Potato cysteine protease inhibitor 1 posed a problem of mixed chemistry. The site set hydrophobic side chains beside charged loop residues and exposed backbone, so a binder had to cover greasy surface without stranding polar groups.

The target sequence was: LVLPEVYDQDGNPLRIGERYIINNPLLGAGAVYLYNIGNLQCPNAVLQHMSIPQFLGEGTPVVFVRKSESDYGDVVRVMTVVYIKFFVKTTKLCVDQTVWKVNDEQLVVTGGKVGNENDIFKIMKTDLVTPGGSKYVYKLLHCPSHLGCKNIGGNFKNGYPRLVTVDDDKDFIPFVFIKA

The starting nanobody was: EVQLLESGGGEVQPGGSLRLSCAASGFTVDGKIMSWYRQAPGKQREWVSTIFPLGKTEYAESVKGRFTISRDNAKNTLYLQMSSLRAEDTAVYYCAASKSTSFGVRIFDEERYDYWGQGTLVTVKP

The predicted pose of the binder on its target:
């Protein structure tokens, strides 16, 4: 049995190694981006834009990857292992600090490592109907090897709209993928 | 004790305007997720609009372009400005507030809202 493909918003298969914007279609211009809270040497916060529509904040592109570079170009399928990293222009110091993980405060941050079993994510299709009629709406899950999967949701932490893991399996951020 | 007190309802002709207010006490409106709901006679209560931290707003399709949610943090009050009113807008309007700032799909779930006002009746004459 072959698991279903994940599609971008245009109906094309999502592919390992290619660049995408992750966007929340319910909240308009709800793209996911990398942000530097506290003037750190390397930005590490993963936020969702909460801007008003006329600013249409652009997201930071992500790349979905696996352990082996031989998987580049493979179709991403629902409920299969991926690592997520931001594709950003950055300094030599920060180039390896773009992989997503979830920290001890349940916040999605960078600083993860491809191949680390605690930094595994998966994509699941949703049946959510959006007001704009978005097709191919998904949720993300964080799936550390020993703890099962938790949905990725959103919450305001110290005034920042952060991506977080949630314990309520009925709560999540709906996402579409936009080819960058 | 948290109280939300709606006001501003009344009778209005089609095409008219009203502004609803929701004065909060025991609860600070700044930085919270707050919503308006409405319930027409014989119908289920339905979501109308939500305001999020940082000023993001969302609206039900049936009211988009006609209604505006806002808040005044200094007065600790939520507003719903209603324009171009129609007979189908006749309903009791409720203010609702959540202690949680989660912005996932549960924002549309009535159970997420911890506090509700008593409602204010808006009647749009035939």
């Amino acid at each position: 049995l072959v698991l279903p493909e994940v599609y971008d918003q245009d109906g094309n298969p999502l592919r390992i190694g290619e660049r995408y914007i992750i966007n929340n279609p319910l909240l308009g211009a709800g793209a996911v981006y990398l942000y530097n809270i506290g003037n750190l040497q390397c930005p590490n916060a993963v936020l969702q834009h909460m801007s008003i529509p006329q600013f249409l904040g652009e997201g930071t592109p992500v790349v979905f990857v696996r352990k082996s570079e031989s998987d580049y170009g493979d179709v991403v399928r629902v409920m299969t292992v991926v690592y997520i990293k931001f594709f950003v222009k950055t300094t030599k110091l920060c180039v390896d600090q773009t992989v997503w993980k979830v920290n001890d405060e349940q916040l999605v941050v960078t600083g993860g490592k491809v191949g680390n079993e605690n930094d595994i994510f998966k994509i699941m299709k949703t049946d959510l109907v959006t007001p704009g009629g978005s097709k191919y709406v998904y949720k993300l899950l964080h799936c550390p090897s020993h703890l099962g999967c938790k949905n990725i949701g959103g919450n305001f932490k110290n005034g920042y709209p952060r991506l977080v893991t949630v314990d309520d399996d009925k709560d999540f951020i709906p996402f579409v993928f936009i080819k960058a | 004790e948290v109280q939300l007190l709606e006001s501003g309802g009344g009778e209005v002709q089609p095409g008219g305007s009203l502004r609803l207010s929701c004065a909060a006490s025991g609860f600070t409106v700044d930085g919270k997720i707050m919503s308006w709901y409405r319930q027409a006679p014989g119908k289920q209560r339905e979501w109308v609009s939500t305001i999020f931290p940082l000023g993001k707003t969302e609206y039900a399709e049936s009211v988009k372009g006609r209604f505006t949610i806002s808040r005044d943090n200094a007065k600790n009050t939520l507003y719903l400005q209603m324009s171009s009113l129609r007979a189908e807008d006749t309903a009791v309007y409720y203010c609702a507030a959540s202690k949680s700032t989660s912005f996932g799909v549960r924002i549309f779930d009535e159970e997420r809202y911890d506090y509700w006002g008593q409602g204010t009746l808006v009647t749009v004459k035939p």

Numbering ran sequentially along each chain, not by an antibody scheme. All structures and rankings were computed predictions, with nothing measured at the bench.

The first round combined K56->P in CDR2 with T101->Q, V105->I and R106->G in CDR3. K56 had touched target L27 and M50, T101 had hydrogen-bonded to target N155 and F156, V105 had lain along target D171, F172 and P174, and R106 had formed a salt bridge with target D168. The design ranked about level with the start, which remained the current lead. P56 met target M50, I52 and F55, while Q101 and I105 paired backbone to backbone with target F156 and F172, respectively. G106 lost the salt bridge but kept a backbone bond to target D171, so the charge pair seemed dispensable or compensated.

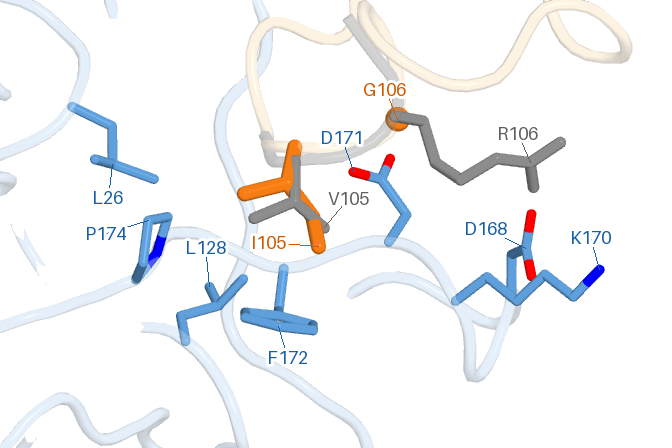
V105->I and R106->G are shown near target D168, D171, F172 and P174, with old side chains gray, new ones orange and target residues blue. In every panel, a dashed line is a polar contact in that particular model; only those that persist from model to model count as bonds in the text.

Round two paired T101->Q, beside target N155 and F156, with V105->L, beside target F172 and P174. The ranking hardly moved. L105 reached target L128 and kept its backbone bonds, and Q101 again paired with target F156. Both positions probably tolerated these replacements because their hydrogen bonds could come from the main chain.

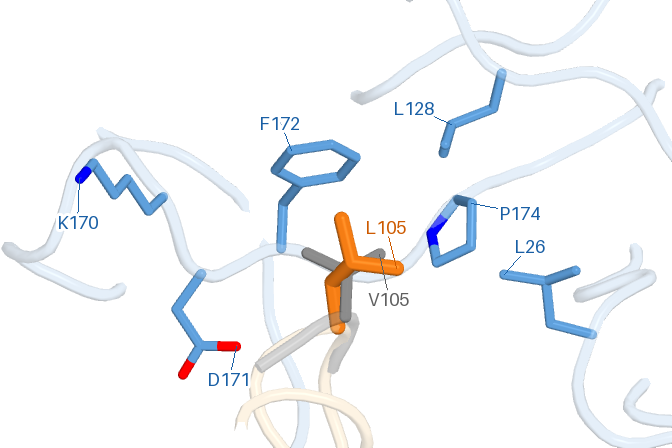
V105->L is shown with target L128, D171, F172 and P174.

Next, T101->Q came with K56->F, replacing a lysine that had bonded to the backbone of target L27. This too ranked no better or worse. F56 gave up that bond and rested against target G28, M50 and S51, suggesting that there was room for a ring.

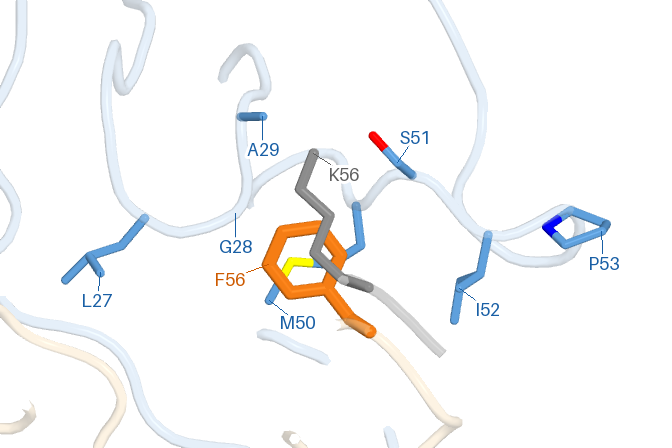
K56->F is shown with target L27, G28, M50 and S51.

Round four made P53->W, K56->I, T101->D and V105->Y. P53 and T101 had touched target F156, K56 target L27 and M50, and V105 target F172 and P174. The design ranked far worse. W53 extended to target G159, I56 lay along target M50 to I52, and Y105 reached target L26 and L128, but D101 only grazed the target's G154 to F156 strand. Losing the hydrogen bonds there may have been costly, though the new rings could have shared the blame.

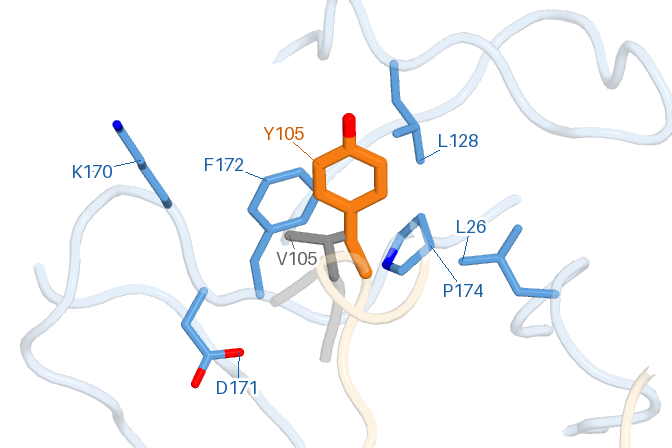
V105->Y is shown with target L26, L128, F172 and P174.

The fifth round tried S102->Y and G104->K. S102 had hydrogen-bonded to target G154, N155 and D171, while G104 had just brushed target G154, D171 and F172. The result ranked far worse, and the binder could not be placed reliably. With no contacts to read, I could only suspect that this turn needed small residues.

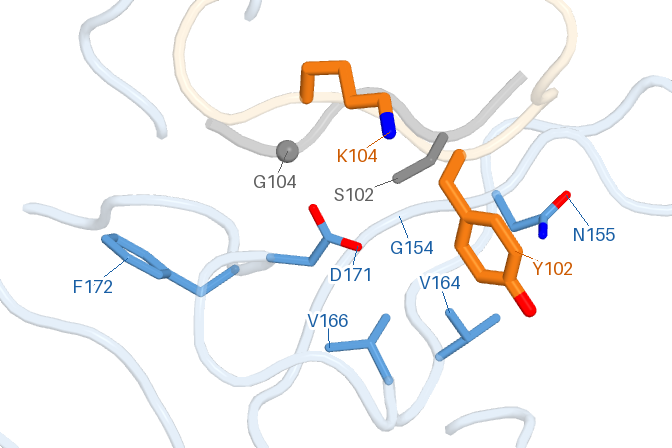
S102->Y and G104->K are shown with target G154, N155, D171 and F172.

Round six brought F52->K, K56->N, S102->H and R106->N. F52 and K56 had covered target L27 and M50, and S102 and R106 had both bonded to target D171. The ranking was essentially unchanged. K52 made little contact, but N56 bonded to the backbone of target G28, H102 leaned on target N155, and N106 bonded to target D171. New polar contacts may have offset the losses, and position 102 evidently could hold something larger than serine.

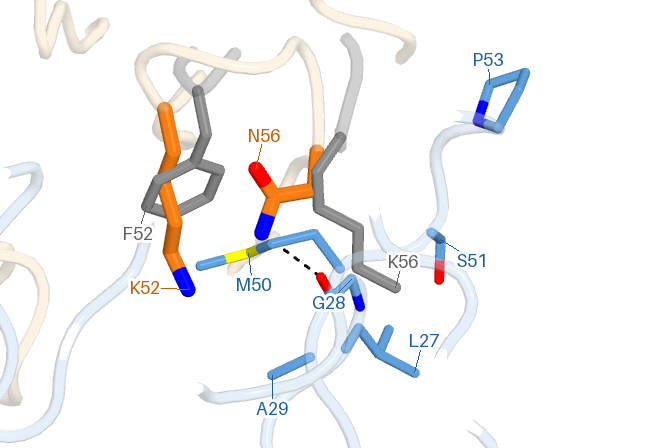
K56->N and F52->K are shown with target L27, G28 and M50.

In round seven, E58->Y replaced a glutamate lying against target L27, and R106->D replaced the partner of target D168. The pair ranked about even with the current lead. Y58 bonded to the backbone of target M50 and S51, whereas D106 put negative charge near target D171. A gain and a repulsion may have cancelled.

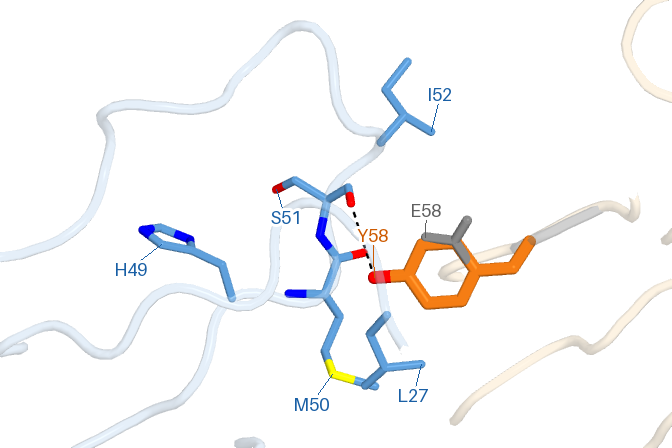
E58->Y is shown with target L27, M50 and S51, with the old binder laid onto the new pose.

The eighth round made P53->R, V105->K, R106->K and F108->I, at residues whose target contacts had included F156, F172, D168 and L26, respectively. It ranked far worse, and no dependable complex emerged. Putting charges at the largely hydrophobic contacts of positions 53 and 105 was a plausible cause, but no replacement was isolated.

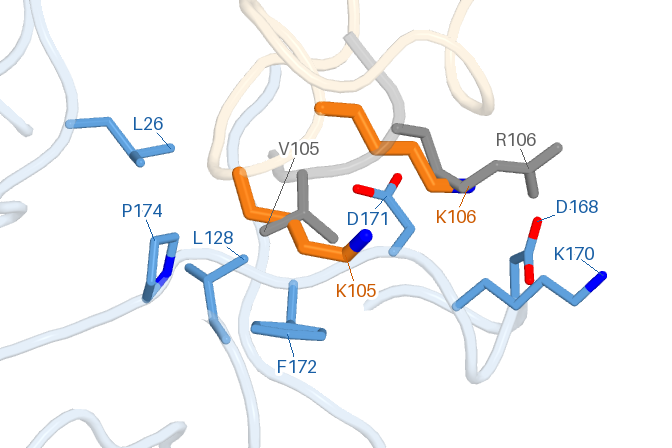
V105->K and R106->K are shown with target D168, D171, F172 and P174.

Round nine joined P53->Y, at the contact with target F156, to G104->K, at the glycine skimming target D171 and F172. This also ranked far worse, with the binder's position left uncertain. Both designs carrying K104 had now fared badly, consistent with a need for glycine's size or flexibility, but so had every design with a large residue at 53.

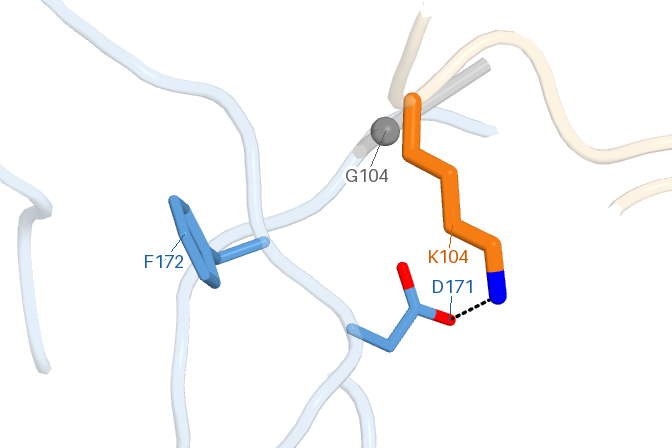
G104->K is shown with target D171 and F172.

The tenth round combined F52->R, K56->F, F103->N and R106->Q. F103 had nestled among target L27, Q48, G154 to F156, P161 and I173. F52 and K56 had touched target L27 and M50, and R106 target D168, K170 and D171. The design ranked far worse. The binder shifted, with R52 nearly out of contact, F56 reaching target F156 and Q106 moving to target F172 and P174. N103 kept the backbone bond to target G154 but lost most of the ring's hydrophobic partners, and binder T101 came off the strand. Emptying that pocket seemed the likeliest cause.

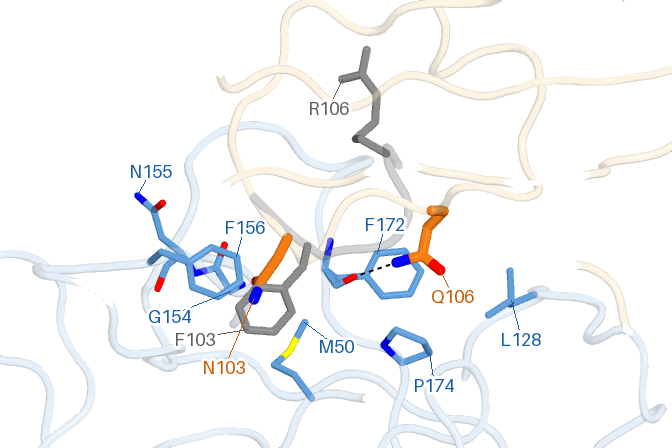
F103->N and R106->Q are shown with target G154, N155, F156, F172 and P174.

Round eleven, still built on the start, made G55->D, K56->T, T101->Q and V105->L. G55 had no lasting contact, K56 had touched target L27 and M50, and T101 and V105 had lain against target F156 and F172, respectively. This design ranked better and became the current lead, carrying all four replacements forward. T56 sat against target M50, S51 and I52, D55 stayed free, and Q101 and L105 paired with the target backbone as before. Since those last two had been neutral in round two, the gain apparently required D55, T56 or both.

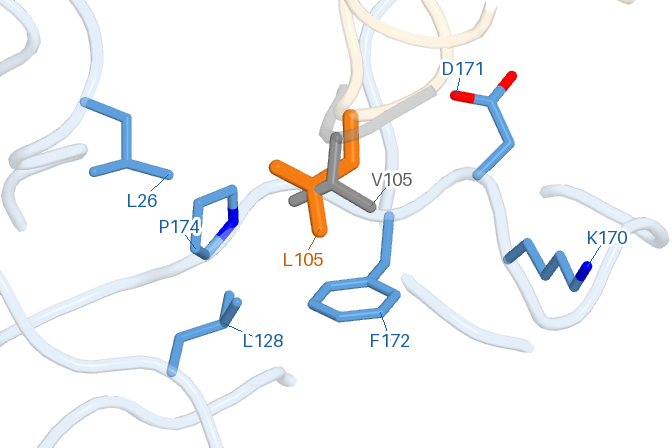
V105->L is shown with target L26, L128, F172 and P174.

Round twelve tried T28->S, at a CDR1 residue without steady contact, and F52->L, whose ring now lay on target M50 and F156. It ranked better, and both replacements entered the current lead. L52 touched target L27 and F156. A smaller hydrophobe may have fitted between them more comfortably, although an indirect effect of S28 could not be excluded.

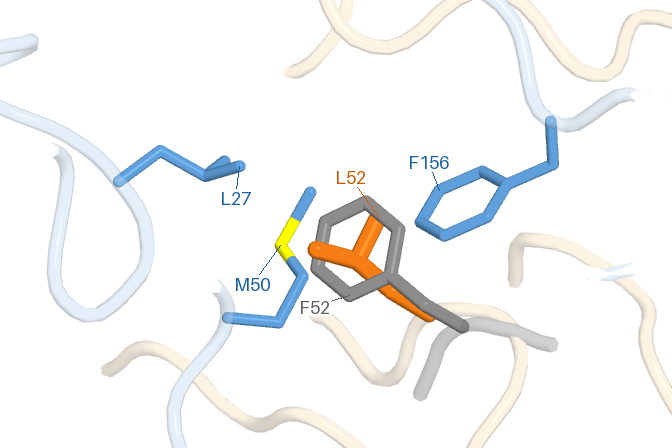
F52->L is shown with target L27, M50 and F156.

Then came T56->V, E58->V, L105->I and E110->L. T56 had touched target M50, E58 target L27 and the G28 backbone, and L105 target L128, F172 and P174, while E110 had no regular partner. The ranking stayed about the same, and the current lead stood. V56 and I105 reproduced the old contacts, as their similar sizes would suggest, while V58 scarcely reached the target and L110 stayed clear.

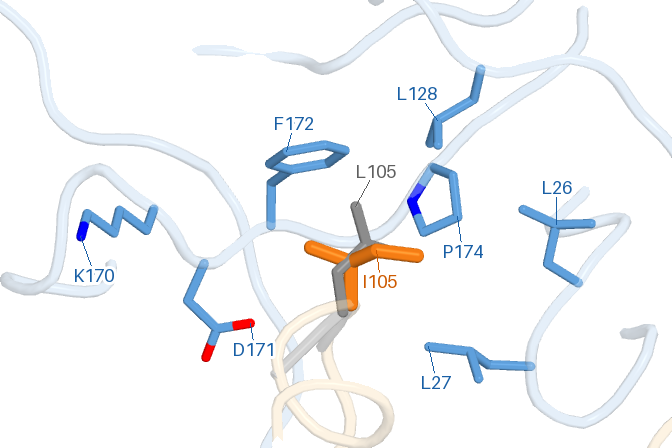
L105->I is shown with target L128, D171, F172 and P174.

Round fourteen paired E58->V, again at the contact with target L27 and G28, with R112->Y, at a residue lacking a steady partner. The design ranked slightly better and became the current lead. V58 rested on target L27 without the hydrogen bond to G28, and Y112 made no persistent contact. A nonpolar neighbour may have suited that leucine, but the contacts did not clearly explain this small gain.

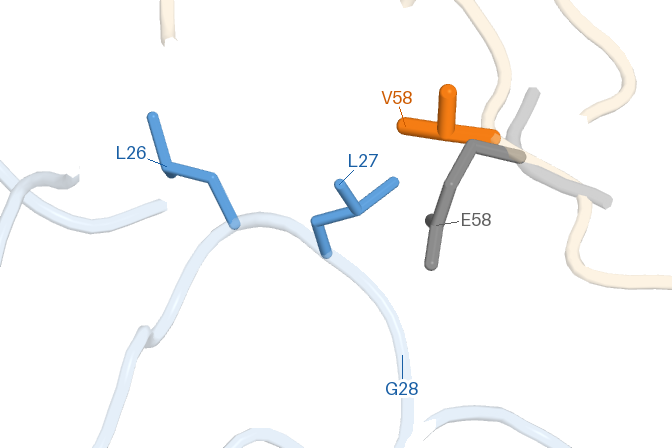
E58->V is shown with target L26, L27 and G28.

Round fifteen made D30->S, at a CDR1 position with no stable contact, and T56->Y, at the contact with target M50. It ranked far worse. Y56 spread over target L27, G28 and M50 and bonded to the target backbone at G28 and A29, but binder L52 left target L27 and F156 for M50. Bulk alone was a poor explanation, since F56 had been tolerated in round three. In this background tyrosine may have displaced a useful neighbour, or S30 may have acted indirectly.

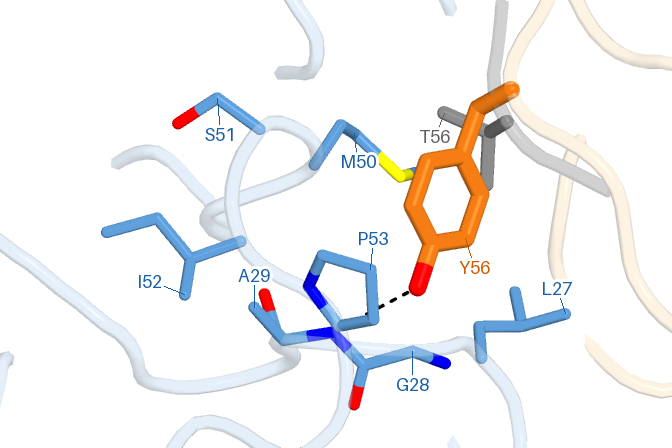
T56->Y is shown with target L27, G28, A29 and M50.

The best design overall came from round fourteen and ranked far better than the start. It carried T28->S, F52->L, G55->D, K56->T, E58->V, T101->Q, V105->L and R112->Y, and its interface was predicted with confidence.

Its sequence was: EVQLLESGGGEVQPGGSLRLSCAASGFSVDGKIMSWYRQAPGKQREWVSTILPLDTTVYAESVKGRFTISRDNAKNTLYLQMSSLRAEDTAVYYCAASKSQSFGLRIFDEEYYDYWGQGTLVTVKP

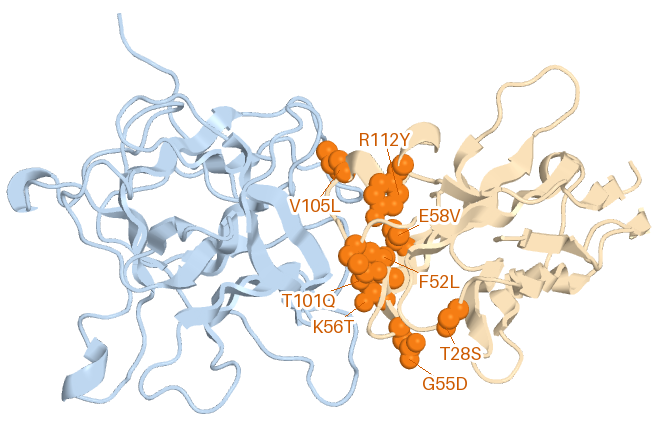
The whole final complex is shown with the target pale blue, the binder pale orange and side chains that differ from the start as orange spheres.

The predictions favored a CDR3 that bonded to the target's backbone around a hydrophobic anchor. Binder F103 filled the pocket lined by target L27, F156, P161 and I173, while the main chain at binder 101, 103 and 105 paired with target F156, G154 and F172. Glutamine or threonine suited 101, serine and glycine were retained at 102 and 104, and 105 took a branched aliphatic residue. Binder R106 paired with target D168 but appeared replaceable. In CDR2, the predictions favored modest, mostly nonpolar side chains over target L27, M50 and F156, namely binder L52, P53, L54, T56 and, less certainly, V58.

They disfavored designs with a small polar residue at 103, lysine at 104, large residues at 53, aspartate at 101, tyrosine at 56 or 102, or lysine or tyrosine at 105, although each was tested only alongside other replacements. Added contacts did not guarantee a better ranking, and preserving the anchor and its backbone bonds looked the safer route to stronger predicted binding.